Researcher: How does a small helical protein grip a surface where greasy side chains lie among charged ones? Burying the first can be favorable, but taking water from the second has a cost. The target is a lachrymatory-factor synthase-like protein from Cryptomeria japonica, and the binder is an 84-residue minibinder.

Target sequence: MDDQKKWHGCVKKSTKSSAHSIWKLSADFINVQKYAAHLIACEHVEGEINAVRCVRLCRGPELWAKEKLVAIDPLNYSYTYQVIDCNFGIEGYTATFNVHNPGDGDGEGNIEWRFEVDANKSCAEEELVMLISSKLEQMIHGLDEIATIHEP

Starting binder: MDPFEVFRESWRRLQRIQEREGRVPFEVALEAIERLVEAAPPGEGAARRVLFMASMFLGMHSPAAVRENEGRIRAVLRRLRERA

The predicted pose of the binder on its target:
């Protein structure tokens, strides 16, 4: 059906911090508020902490989302999660985070953050993709800022 | 004015401040949120979209500032429901 069409996006950014340092922060699934400044709380609500099927409740002042960890690969610094419930009207959101050391370039780590989301009648594809991409860019900024503070 | 255009303009401006200074001053971020709320048309769908856009500006300053000013942020965002 046309309503089940998926829209896709990908954010790629270099970081000042190493891929390992970025991974240590991002893999701590239930503590996303440490680098996502729009959140005032993150609570573990289901599953084994930071393992597959872990559910986190992320809350801001008026926004919330429940997010489920559906895959994690610590050897390749990658995890996949889904928004399973939220109050801001997106459906079918799945995202995969990855960080690696490319060996080249100006930064230490290279983040690739890919997502898909159900097409939405209330907005254009480009608008929703830009909004989600902008959110992920903010989170990358926060990750790199926090990881840099903790790196000698 | 279209809320997405308000968002896009404010986002670019605040992103430059963030790149230059590391963080956007809270009052500047709150002002951007207020402009976005004022641009919102009536309706719950529009309110949800604007709420999502507004959350982007919250991420451009420290978590401490968001927590310290939670009441002010909620007051501005709740105007979306009153105008919906």

Modeller: None of these binders has been made or assayed, so every structure and binding effect here is a prediction. Binder helix 1 lies along the target helix bearing M130, L131 and S134. Helix 3 reaches between that helix and the target loops carrying L63 and F88, while helix 4 covers the target's I40, P61 and E62.

Researcher: With that design as the parent, what does F52E do?

Modeller: F52E is expected to reduce affinity. The binder's F52, on helix 3, nestles among the target's F88, L131, I132 and K135, and glutamate keeps only F88. A carboxylate probably suits this largely nonpolar pocket poorly, even with a lysine nearby.

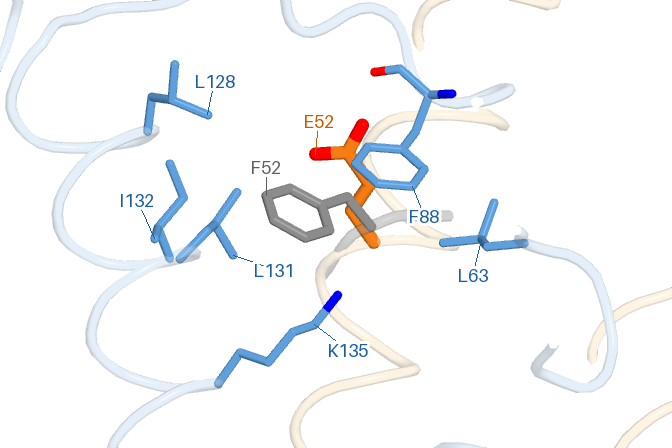
F52E near the target's F88, L131, I132 and K135, with the old side chain gray, the new one orange and target residues blue. The close-ups each come from a single predicted structure, whose polar contacts are dashed; the description keeps to bonds found in a majority of the models.

Researcher: What about R67I, on helix 4?

Modeller: R67I is predicted to bind about as well as the parent, which stays. Arginine and isoleucine both rest against the target's I40, on a strand, so a hydrocarbon side chain can apparently stand in here without adding anything.

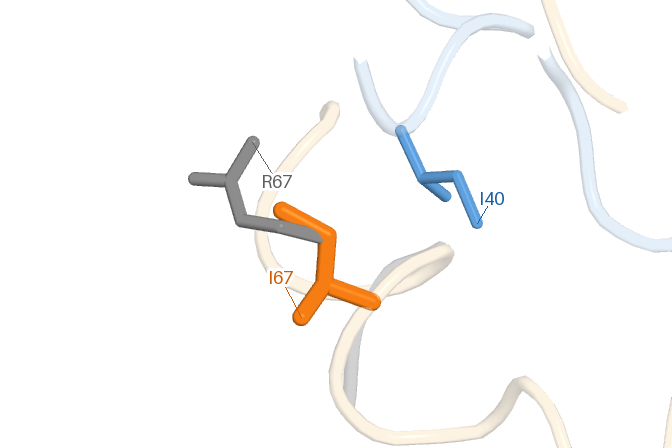
R67I beside the target's I40.

Researcher: And M60F, on helix 3?

Modeller: M60F is expected to enhance affinity, and this variant becomes the parent. Both side chains only graze the target's Q138, so the local contact does not explain the gain. Elsewhere, binder F7 picks up target M130 and binder R48 picks up target G89, while binder Q15 loses its hydrogen bond to target E137. The stiffer ring may subtly alter how the helices sit.

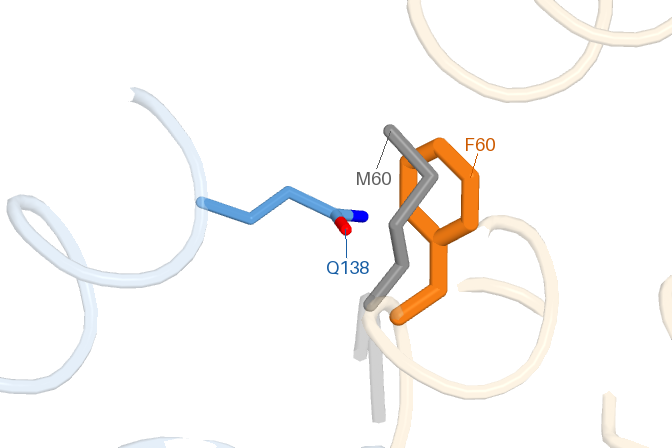
M60F beside the target's Q138.

Researcher: How does R67W compare with that parent?

Modeller: R67W is predicted to destabilize the complex severely. In this parent, binder R67 donates a hydrogen bond to the backbone of target I40. Tryptophan touches I40 without that bond, and the binder's F7 and R48 lose their new contacts. Since isoleucine was tolerated earlier, awkward bulk may matter more than the missing bond.

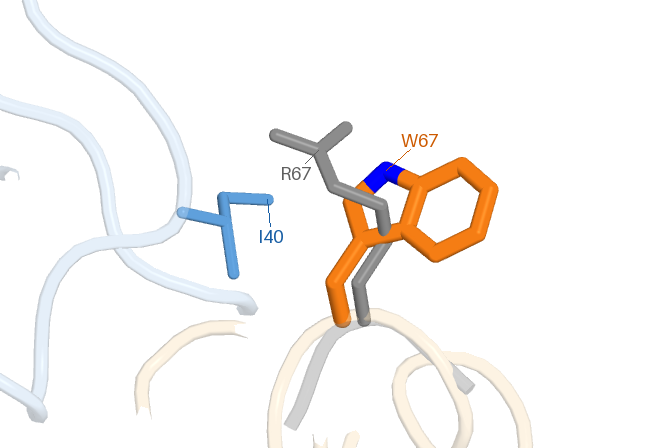
R67W beside the target's I40.

Researcher: What happens with L51W?

Modeller: The prediction is that L51W binds worse. Either side chain, on helix 3, meets the target's L63, so the larger ring gains no new partner. Binder R48 loses target F88 and binder F7 loses target M130, which suggests that accommodating the indole disturbs the fit.

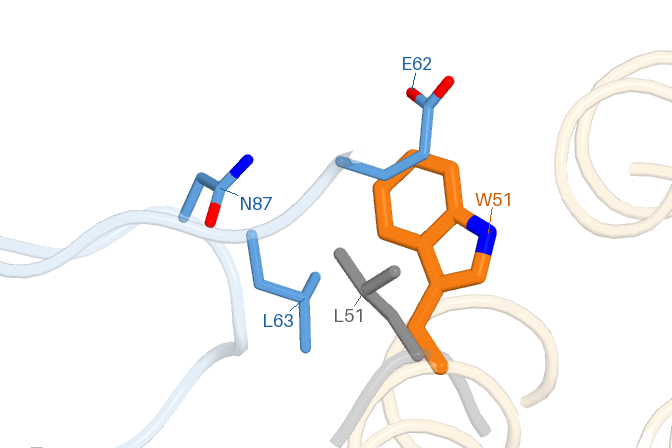
L51W near the target's E62, L63 and N87.

Researcher: And R67V?

Modeller: R67V is expected to lower affinity. Valine still touches the target's I40, but its side chain cannot hydrogen-bond to the backbone. It may cover I40 less well than isoleucine, though that mutation was made in a different parent and the contacts do not settle the difference.

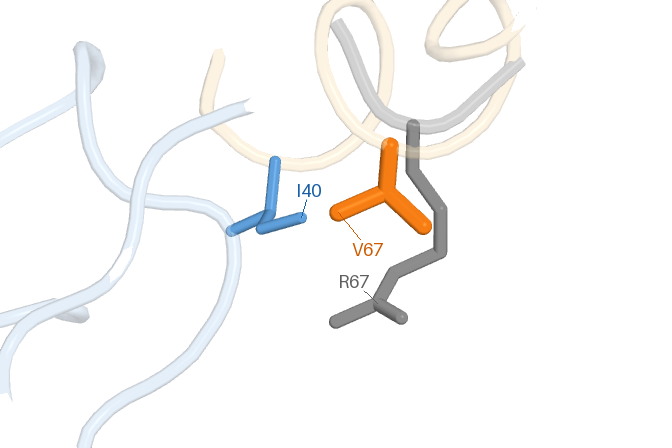
R67V beside the target's I40.

Researcher: What does the charge reversal R74E do?

Modeller: R74E is predicted to destabilize the complex. Binder R74, on helix 4, lies against the target's P61 and E62 and forms a salt bridge with E62. Glutamate keeps both neighbors but puts negative charge beside negative charge, so repulsion probably replaces attraction.

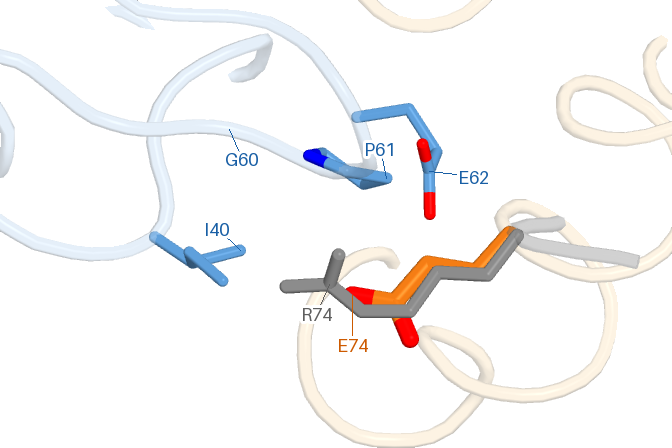
R74E near the target's I40, P61 and E62.

Researcher: How about F7H, on helix 1?

Modeller: Expect reduced affinity from F7H. The binder's F7 spans the target's M130 and L131, whereas histidine reaches only L131, and binder F4 loses L131 too. A smaller, more polar ring seems a poorer cover for this hydrophobic patch.

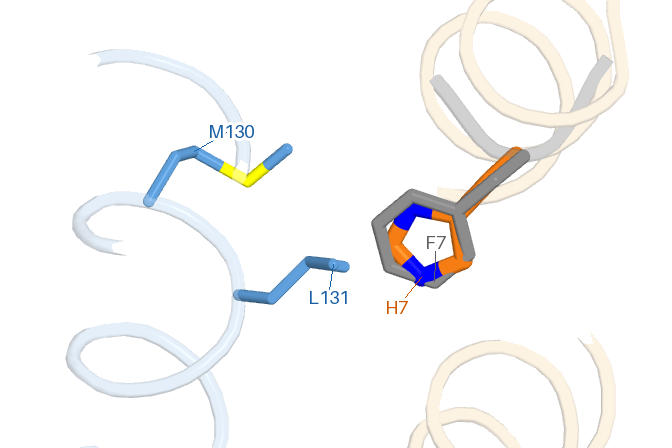
F7H beside the target's M130 and L131.

Researcher: What about R67K?

Modeller: R67K leaves predicted affinity essentially unchanged, so it is not adopted. Lysine merely brushes the target's I40 and lacks arginine's bond to its backbone, making that bond look dispensable. A long, flexible side chain may simply fit more easily here than tryptophan or valine.

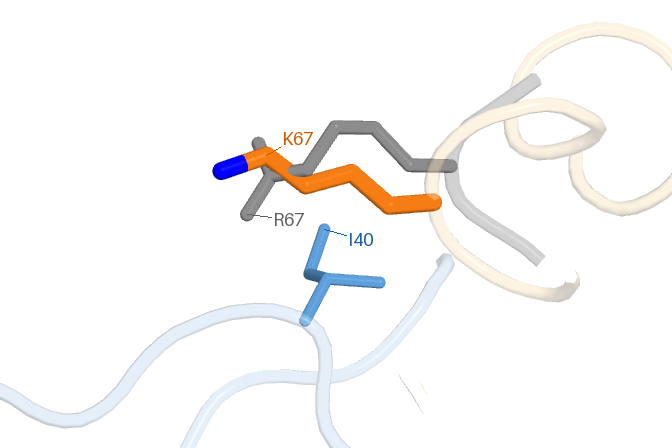
R67K beside the target's I40.

Researcher: And R78E, farther along helix 4?

Modeller: This variant is predicted to bind worse. Binder R78 leans on the target's E62 and pairs with its charge, while glutamate makes no lasting contact with the target. Together with R74E, this suggests that E62 favors positive neighbors, and that one arginine does not make up for reversing the other.

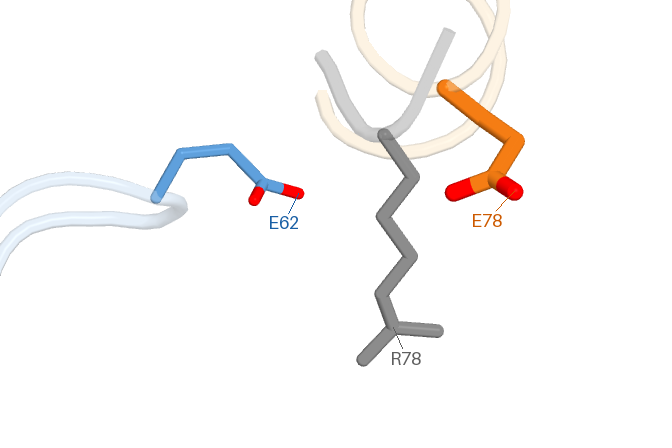
R78E near the target's E62.

Researcher: What follows from E70D?

Modeller: E70D is expected to reduce affinity. The binder's E70, also on helix 4, lies against the target's I40 and P61, which aspartate scarcely reaches. The charge is the same, so the missing methylene probably matters: even a charged side chain can pack through its carbon stem.

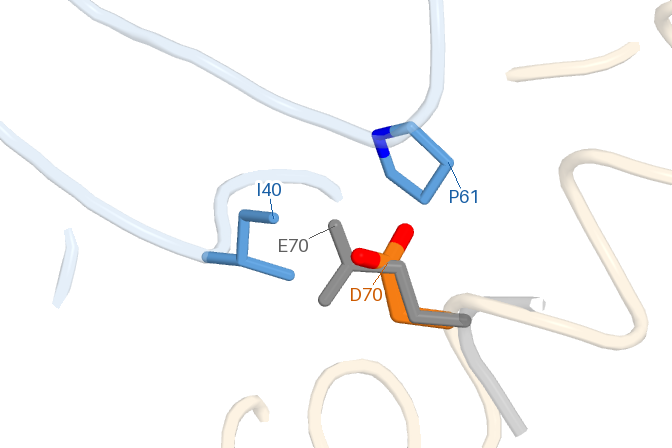
E70D near the target's I40 and P61.

Researcher: What does F4V do, near the start of helix 1?

Modeller: F4V is predicted to make the complex less stable. Binder F4 stretches across the target's E127, M130 and L131, and valine retains only E127. Although still hydrophobic, it appears too short to reach the nonpolar pair.

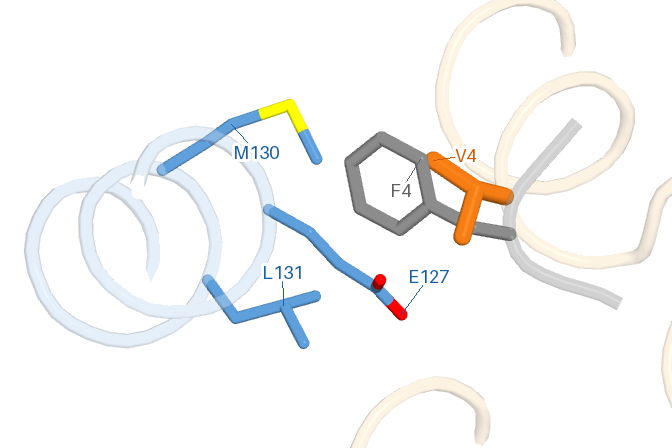
F4V near the target's E127, M130 and L131.

Researcher: And L51S?

Modeller: L51S is predicted to bind much like the parent, which is retained. Serine gives up leucine's close contact with target L63, only skimming it and E62. Other contacts reshuffle, including a new salt bridge from binder R49 to target E127. Position 51 seems to tolerate losing bulk better than gaining it.

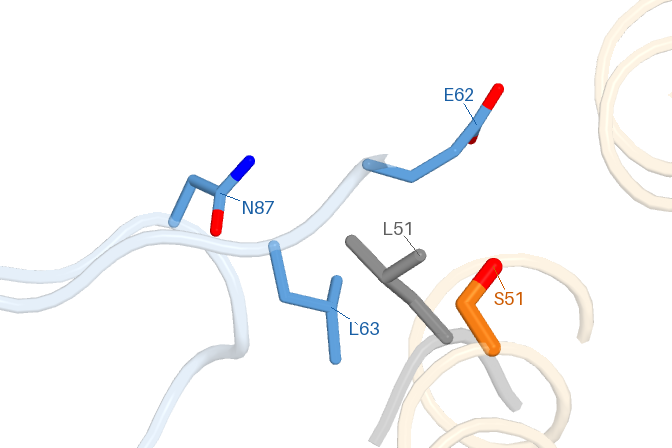
L51S near the target's E62, L63 and N87.

Researcher: What about G59L, on helix 3?

Modeller: G59L is expected to enhance affinity greatly, and it joins M60F in the new parent. Glycine, with no side chain, hardly meets the target's A37, H38 and Q138. Leucine contacts the target's A36, H38, K135, Q138 and M139, bridging a loop and a helix. It probably fills a vacant hollow, and leucine also favors helical structure more than glycine does.

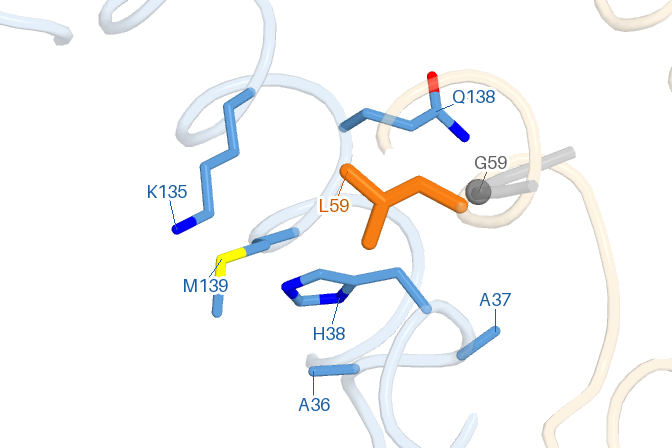
G59L among the target's A36, A37, H38, K135, Q138 and M139.

Researcher: How does W11Y fare against that parent?

Modeller: W11Y is predicted to bind far worse. Binder W11, on helix 1, rests on the target's S134 and Q138. Tyrosine keeps both and adds hydrogen bonds to E137, Q138 and the S134 backbone. However, binder F7 loses target M130, M56 loses target L131, and L59 loses target M139. The new bonds, which must compete with water, apparently cannot repay that lost hydrophobic packing.

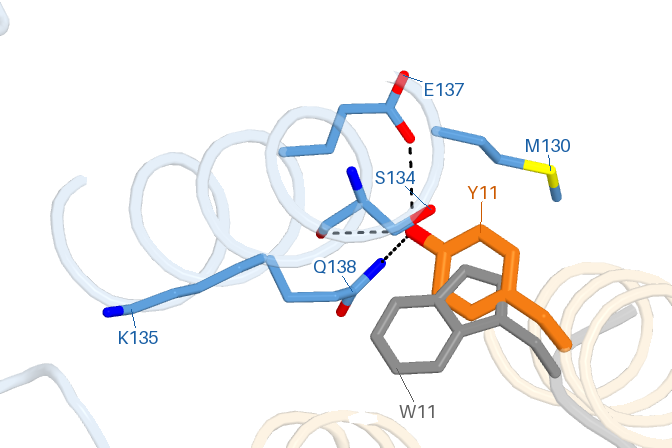
W11Y near the target's S134, E137 and Q138.

Researcher: What happens with F57H?

Modeller: No appreciable change in affinity is expected from F57H, and the parent stands. Neither ring at this helix 3 position makes a persistent contact with the target, which may be why the swap matters less here than at binder position 7.

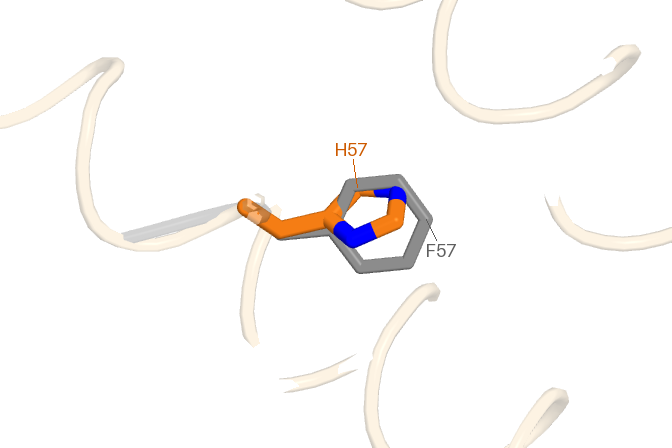
F57H, with no target residue close enough to be drawn.

Researcher: And F7V?

Modeller: F7V is predicted to destabilize the complex sharply. Like histidine, valine keeps the target's L131 but loses M130, which binder R8 also lets go. Hydrophobicity alone seems insufficient, and the breadth of the phenyl ring probably matters.

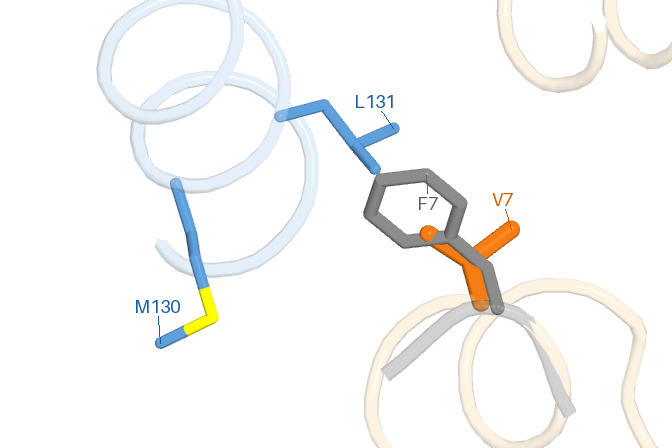
F7V beside the target's M130 and L131.

Researcher: Which design is best overall?

Modeller: The one carrying G59L/M60F, which is predicted to bind far better than the start, with a confidently modelled interface.

Final binder: MDPFEVFRESWRRLQRIQEREGRVPFEVALEAIERLVEAAPPGEGAARRVLFMASMFLLFHSPAAVRENEGRIRAVLRRLRERA

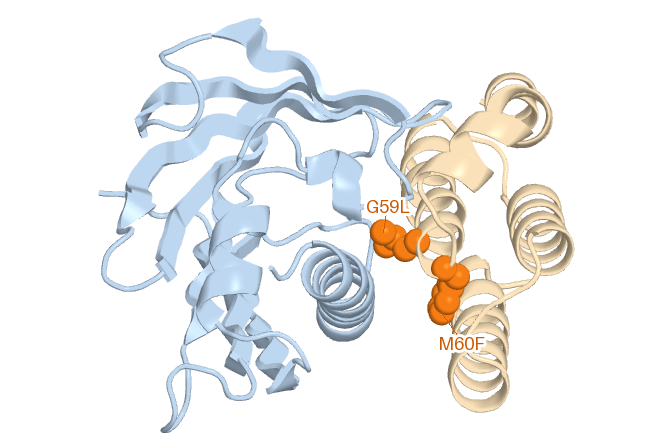
The final complex, with the target pale blue, the binder pale orange and the side chains of G59L/M60F as orange spheres.

Researcher: What does this target want from a binder?

Modeller: The predictions favor broad hydrophobic coverage along the target helix: phenylalanines at binder positions 4 and 7 over target M130 and L131, tryptophan at 11 over S134 and Q138, and phenylalanine at 52 in the pocket by F88 and I132. They favor leucine at binder position 59, between target H38 and M139, and phenylalanine at 60, for less clear reasons. On helix 4, they favor glutamate's reach at 70, against target I40 and P61, and arginines at 74 and 78 beside target E62.

Binder position 51 tolerates serine, 57 histidine, and 67 isoleucine or lysine, without predicted gain. The changes to avoid are shrinking the helix 1 aromatics, trading their packing for hydrogen bonds, shortening E70, placing tryptophan at 51 or 67 or valine at 67, and putting negative charge at 52 or next to the target's E62.